Q: The target is a ChrR-like cupin domain-containing protein from Cyanophyceae: MIYKDIFKQGYDYQALAWSPFREGVEIHKLYGADSGAEAALLKYEVGAKVPRHTHAGFEHIFILEGTQSDQNGTYEAGTLVINSPSTNHDVYSKDGCVVLIIWEKPVVMEN

The starting minibinder is: NNLSPAEEIAEFREGIRTLREFYRQTERSVEEDGDPDSPSAQLGRIILAAIQYSIDILQAEVAEAAAREQN

Backbone model:
């Protein structure tokens, strides 16, 4: 599910404290829940990729800056993507991006 | 996927519960900051708005699934 143009606010995300998350992706952790759910900001470098993975629960991706793409399209800043349980995608950011991400459960990396 | 309408509703409600917990944690963080003009408070408001959009969307999905169950 894709919801465009829902954010209209600028912010200096580069000023946040960033830590390594995976190749080409940094994380700024926000919250955890007793269920194991997590909320964080992710920063993708120019050309960063995340291999195809399956969502074990809901994953909410709010594009805050730049662009992010998957097999279903390219998403600009101000877009909300909701990935339902049992769906999969691979992720690419040609020009880099900053996103708010909320996932109920860790994703499953397969194939 | 072999989810019944009742199972879909349960999935959406679990998602809403998680989002509401993070909404509350974000509210508390903004309140504890104390300065409504700080960078941390501004980030908190962005996060609150984003979470509220997702809650509203999942609540609409619950209503749709409930309507299908009523046939």
């Amino acid at each position: 599910m894709i919801y465009k143009d829902i954010f209209k606010q600028g912010y200096d995300y580069q000023a946040l404290a960033w830590s390594p998350f995976r190749e080409g992706v940094e994380i700024h952790k926000l919250y955890g829940a007793d269920s194991g759910a997590e909320a964080a900001l992710l920063k993708y470098e120019v050309g960063a990729k995340v291999p195809r993975h399956t969502h074990a629960g809901f994953e909410h991706i709010f594009i805050l800056e730049g662009t992010q793409s998957d097999q279903n399209g390219t998403y600009e800043a101000g877009t909300l993507v909701i990935n339902s349980p049992s769906t999969n995608h691979d992720v690419y950011s040609k020009d880099g991006c900053v996103v708010l991400i909320i996932w109920e459960k860790p994703v499953v990396m397969e194939n | 996927n072999n989810l019944s309408p009742a199972e879909e509703i349960a999935e959406f409600r679990e998602g809403i519960r998680t989002l509401r917990e993070f909404y509350r944690q974000t509210e508390r963080s903004v309140e504890e900051d104390g300065d409504p003009d700080s960078p941390s408070a501004q980030l908190g408001r962005i996060i609150l708005a984003a979470i509220q959009y997702s809650i509203d969307i999942l609540q609409a999905e619950v209503a749709e699934a409930a309507a299908r169950e009523q046939n």

A: All structures and binding effects here are computed predictions, not measurements.

Q: Binder P39 and Y53 hydrogen-bond to target Y11 and I6, while A50 meets target F62 and E14 grazes target E104. After E14D, P39R, A50Q and Y53A, how well does this binder bind?

A: Probably far less well. No reliable pose emerges. Losing the tyrosine ring or putting polar glutamine against target F62 could be responsible.

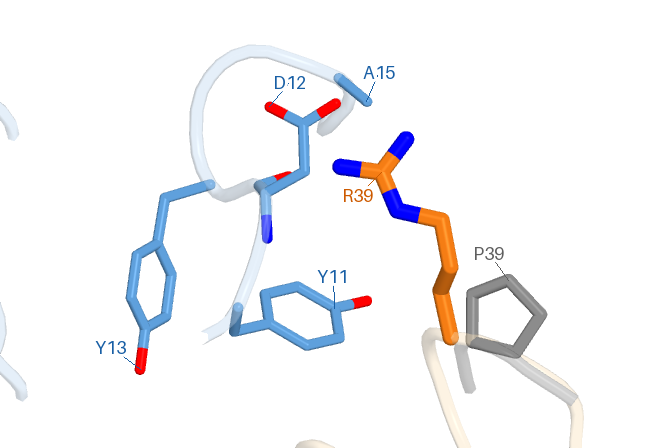
P39R is overlaid on the earlier pose near target Y11 and Y13, with the old side chain gray, the new orange and target residues blue. Dashes in these pictures mark polar contacts in a single prediction; only those that persist from model to model count as bonds in the text.

Q: Binder F12 rests on target F58, and A50 on target F62. Would a variant with F12M and A50W beat the incumbent?

A: Probably not; it would fall far short. Its placement is uncertain. Tryptophan may be too bulky, and methionine gives up an aromatic contact.

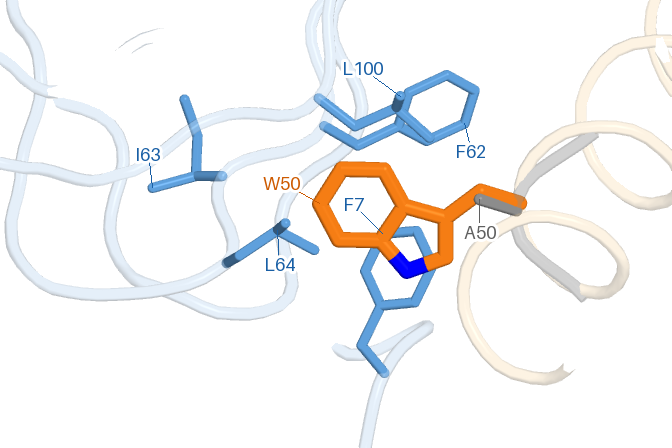
A50W is overlaid on the earlier pose near target F7, F62 and L100.

Q: Binder F22 nestles among target Y31, G32, A33, A37, E38, A39 and I102. Binder G15, T26 and I57 touch target E104, Y31 and Y3/I82, respectively. What do G15A, F22L, T26I and I57L mean for engagement?

A: Probably much weaker engagement. Binder A15 adds contact with target F58 and I26 keeps target Y31, but both leucines only skim the surface, and hydrogen bonds to target G32 and I6 disappear. Poorer filling of the pocket plausibly contributes.

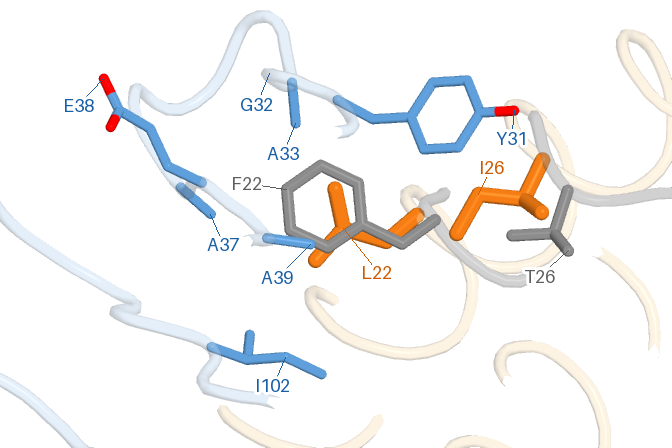
F22L and T26I are shown with target Y31, A37 and I102.

Q: Next come N1A, F22V, I46V and E61R. Besides F22 in its pocket, binder N1 grazes target S86, I46 meets target Q9 and Y11, and E61 meets target M1. How well does this variant bind?

A: Probably far less well, with no dependable pose. Valine may be too short to replace the ring.

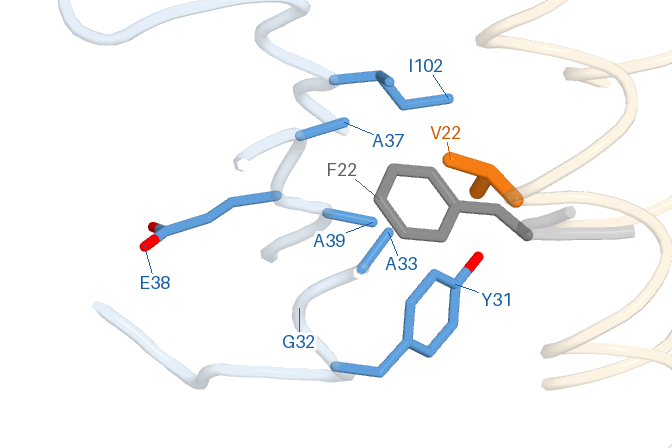
F22V is shown with target Y31, A39 and I102.

Q: Binder G44 has no steady partner, and L58 just brushes target F58 and H60. Would G44S with L58F beat the incumbent?

A: Most likely, yes, and both carry forward. The new phenylalanine lies against target F58, H60 and I82, although binder G15 loses its hydrogen bond and I51 loosens from target I102. Binder S44 makes no steady contact, so the larger ring is the likelier, though unproven, cause.

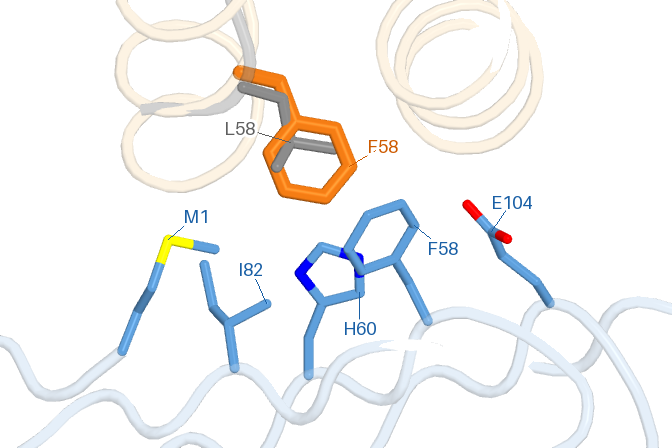
Binder L58F is shown with target F58, H60 and I82.

Q: What happens to engagement with T18Y, L43T, I47Q and F58S? These replace that new ring, binder T18 near target A37, L43 on target Y11, L16 and L41, and I47 on target L30 and L100.

A: It probably weakens greatly, and the pose is unresolved. Three hydrophobic side chains turn polar, which likely undermines the packing.

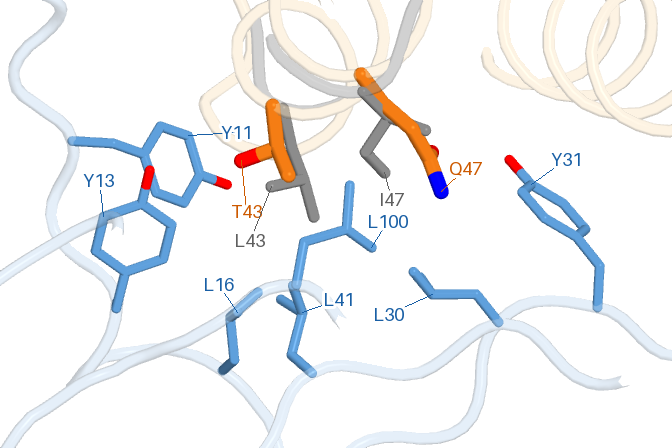
L43T and I47Q are overlaid on the earlier pose near target L16, L30 and L41.

Q: Binder E11 touches target F58 and P85, and Q25 hydrogen-bonds to the target G32 backbone. How is binding after E11M and Q25L, with F22A and F58Q removing two packed binder rings?

A: Probably much poorer. The pose shifts. Binder A22 reaches only target Y31 and I102, M11 loses target P85, and L25 loses the hydrogen bond. Binder Q58 hydrogen-bonds to target H60, but binder E14 approaches the like-charged target E104. Lost packing and repulsion may both matter.

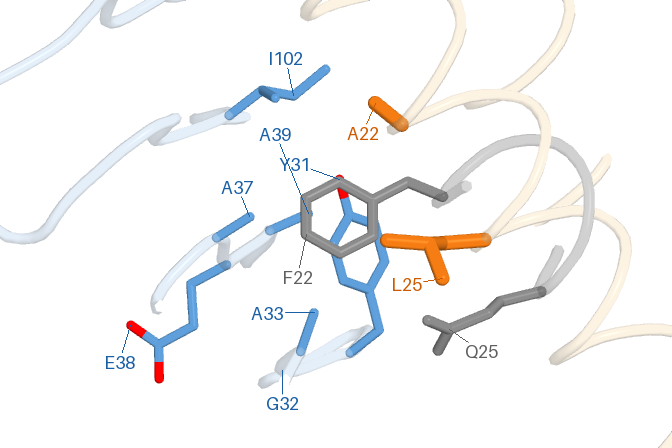
F22A and Q25L are shown with target Y31, G32 and I102.

Q: Would F12Y, F22Y, P39A and Y53W beat the incumbent? The old residues meet target F58, the Y31 pocket, Y11 and I6, respectively.

A: Probably not; the variant falls far behind, without a trustworthy pose. Larger side chains at binder 22 or 53 might not fit.

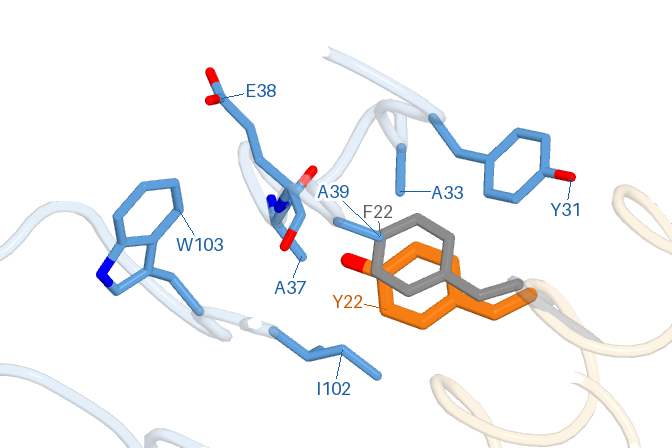
F22Y is overlaid on the earlier pose near target Y31, A39 and I102.

Q: Binder F12 meets target F58, Q25 and T26 hydrogen-bond to target G32 and Y31, and A50 touches only target F62. After F12Y, Q25M, T26A and A50L, how well does it bind?

A: Probably better, and all four join the incumbent. Binder L50 reaches target F7, F62 and L100. Binder Y12 keeps target F58, while M25 and A26 rest on target Y31 without those hydrogen bonds. Leucine filling a hydrophobic hollow could explain the gain, but no variant isolates it.

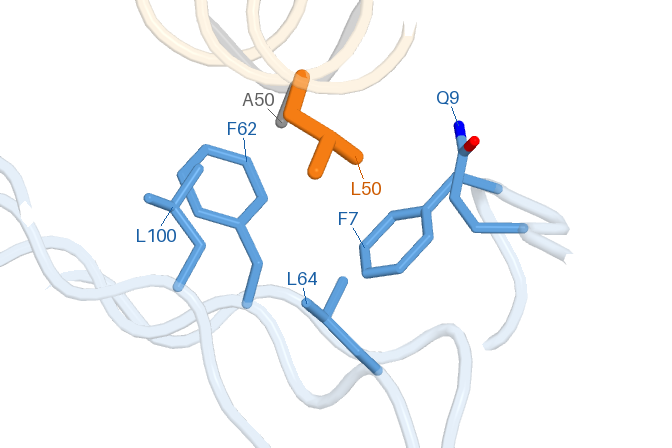
A50L is shown with target F7, F62 and L100.

Q: Binder Y12 lies on target F58, and the P39 backbone hydrogen-bonds to target Y11. How do Y12I and P39M affect engagement?

A: It is probably far weaker, with no clear pose. Binder position 12 may need a ring, or proline may help organize the second helix.

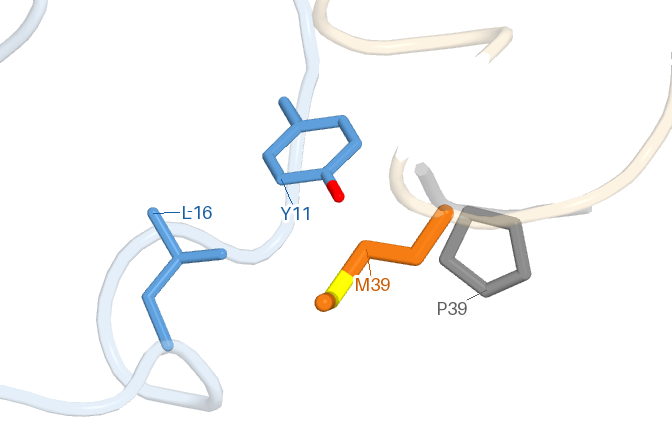
P39M is overlaid on the earlier pose near target Y11 and L16.

Q: Binder A26 meets target Y31, I46 meets target Q9 and Y11, I51 grazes target F62 and I102, and S54 hydrogen-bonds to target H60. Would A26W, I46D, I51S and S54T beat the incumbent?

A: Probably not, by a wide margin. The binder cannot be placed reliably. Swapping two isoleucines for charged or polar residues may erode its hydrophobic face.

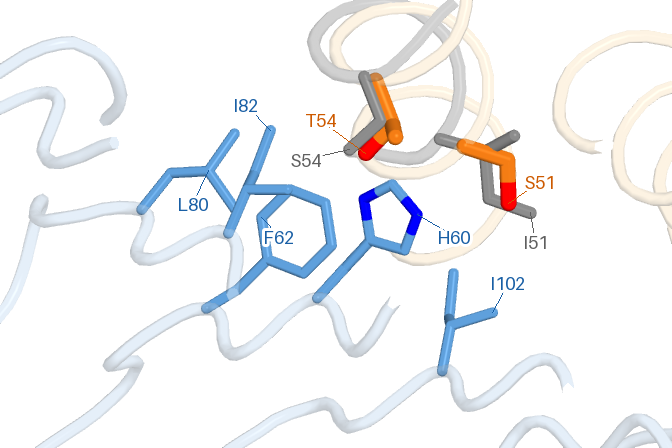
S54T and I51S are overlaid on the earlier pose near target H60, F62 and I102.

Q: How is binding after E11R, L19V, F22I and I47L? The old residues touch target F58/P85, H60/I102, the Y31 pocket and L30/L100, respectively.

A: Probably poorer. Binder R11 loses target P85, V19 loses target I102, and I22 loses target G32 and A33. New contacts, including binder L47 with target Y31, apparently cannot offset the smaller side chains at 19 and 22.

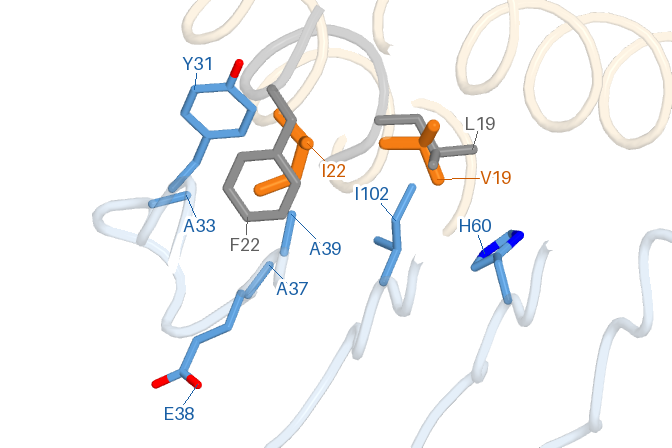
F22I and L19V are shown with target Y31, H60 and I102.

Q: Binder G15 grazes target E104, and Q42 leans on target Y11. What follows for engagement from G15N and Q42F?

A: Probably a steep decline. No convincing pose remains, so contacts cannot explain it.

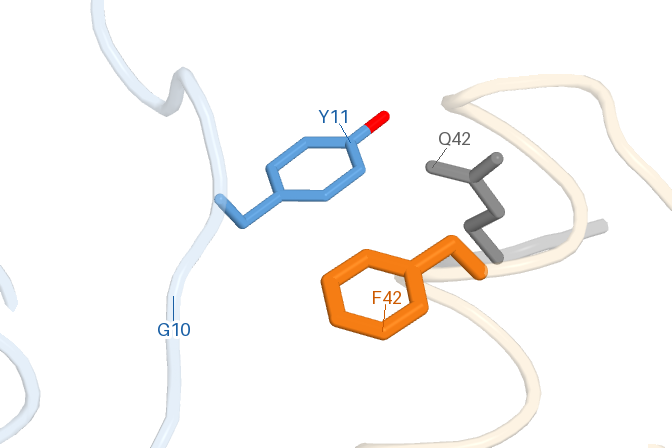
Q42F is overlaid on the earlier pose near target G10 and Y11.

Q: Binder P39 hydrogen-bonds to target Y11, and L50 sits among target F7, F62 and L100. Would P39L with L50K beat the incumbent?

A: Probably not; it would fall short. Both positions keep their partners, and L39 adds packing on target Y11, but binder Y53 trades target I6 and F7 for L80. Placing a charge in hydrophobic surroundings is a plausible cost.

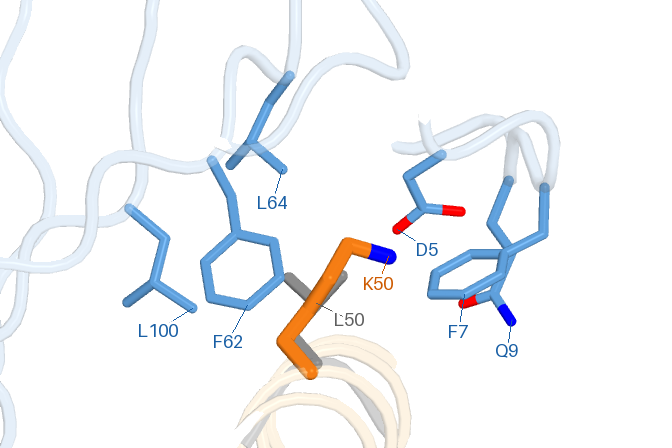
L50K is shown with target F7, F62 and L100.

Q: How well does it bind with E11M, F22Y, P39K and S54N? The old residues contact target F58/P85, the Y31 pocket, Y11 and H60, respectively.

A: Probably far less well, and its position is uncertain. The added hydroxyl may crowd the pocket, or asparagine may disrupt the hydrogen bond to target H60.

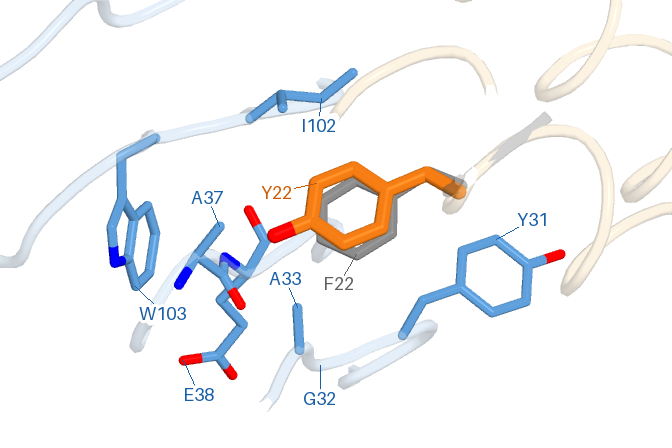
F22Y is overlaid on the earlier pose near target Y31, I102 and W103.

Q: Binder N1 has no steady contact, E11 meets target F58 and P85, F22 fills its pocket, and I57 meets target Y3 and I82. What do N1L, E11Q, F22R and I57V do to engagement?

A: They probably weaken it greatly, leaving no reliable pose. Charged arginine likely suits that largely nonpolar pocket poorly.

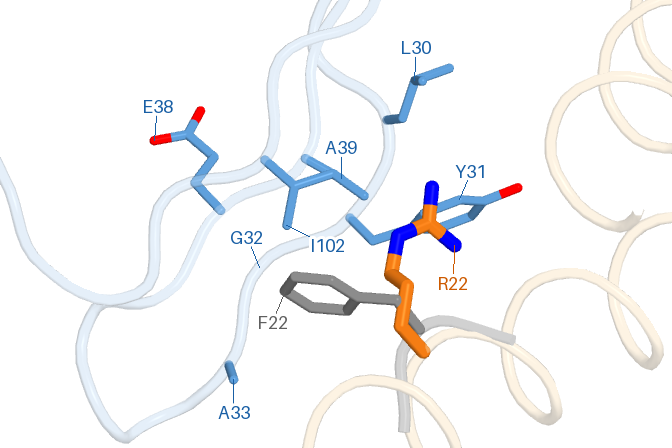
F22R is overlaid on the earlier pose near target Y31, A39 and I102.

Q: Which design is best overall?

A: The one carrying F12Y, Q25M, T26A, G44S, A50L and L58F, predicted to bind far better than the start: NNLSPAEEIAEYREGIRTLREFYRMAERSVEEDGDPDSPSAQLSRIILALIQYSIDIFQAEVAEAAAREQN

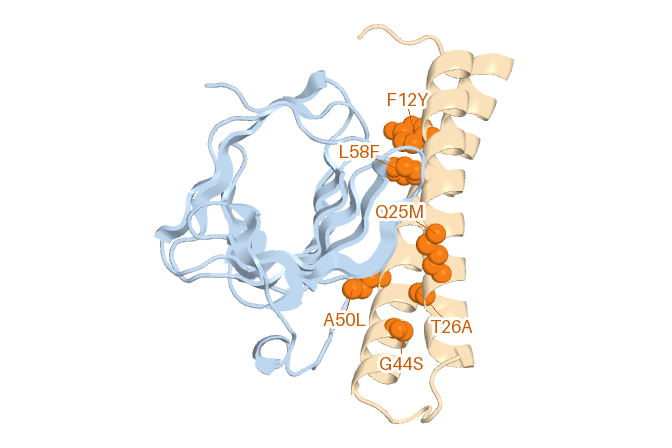
The final complex shows the target in pale blue, the binder in pale orange and the changed side chains as orange spheres.

Q: What does this target want from a binder?

A: The predictions favor two helices presenting a well-filled hydrophobic face. That means phenylalanine at binder 22 between target Y31 and I102, aromatic rings at binder 12 and 58 against target F58, and leucine at binder 50 among target F7, F62 and L100. Aliphatic binder residues L19, L43, I46, I47 and I57 complete the packing, while P39, Y53 and S54 hydrogen-bond to target Y11, I6 and H60.

They disfavor replacing binder F22 or P39, making that face polar or charged, and overfilling position 50. Since every variant combines substitutions, each single-position preference remains an inference.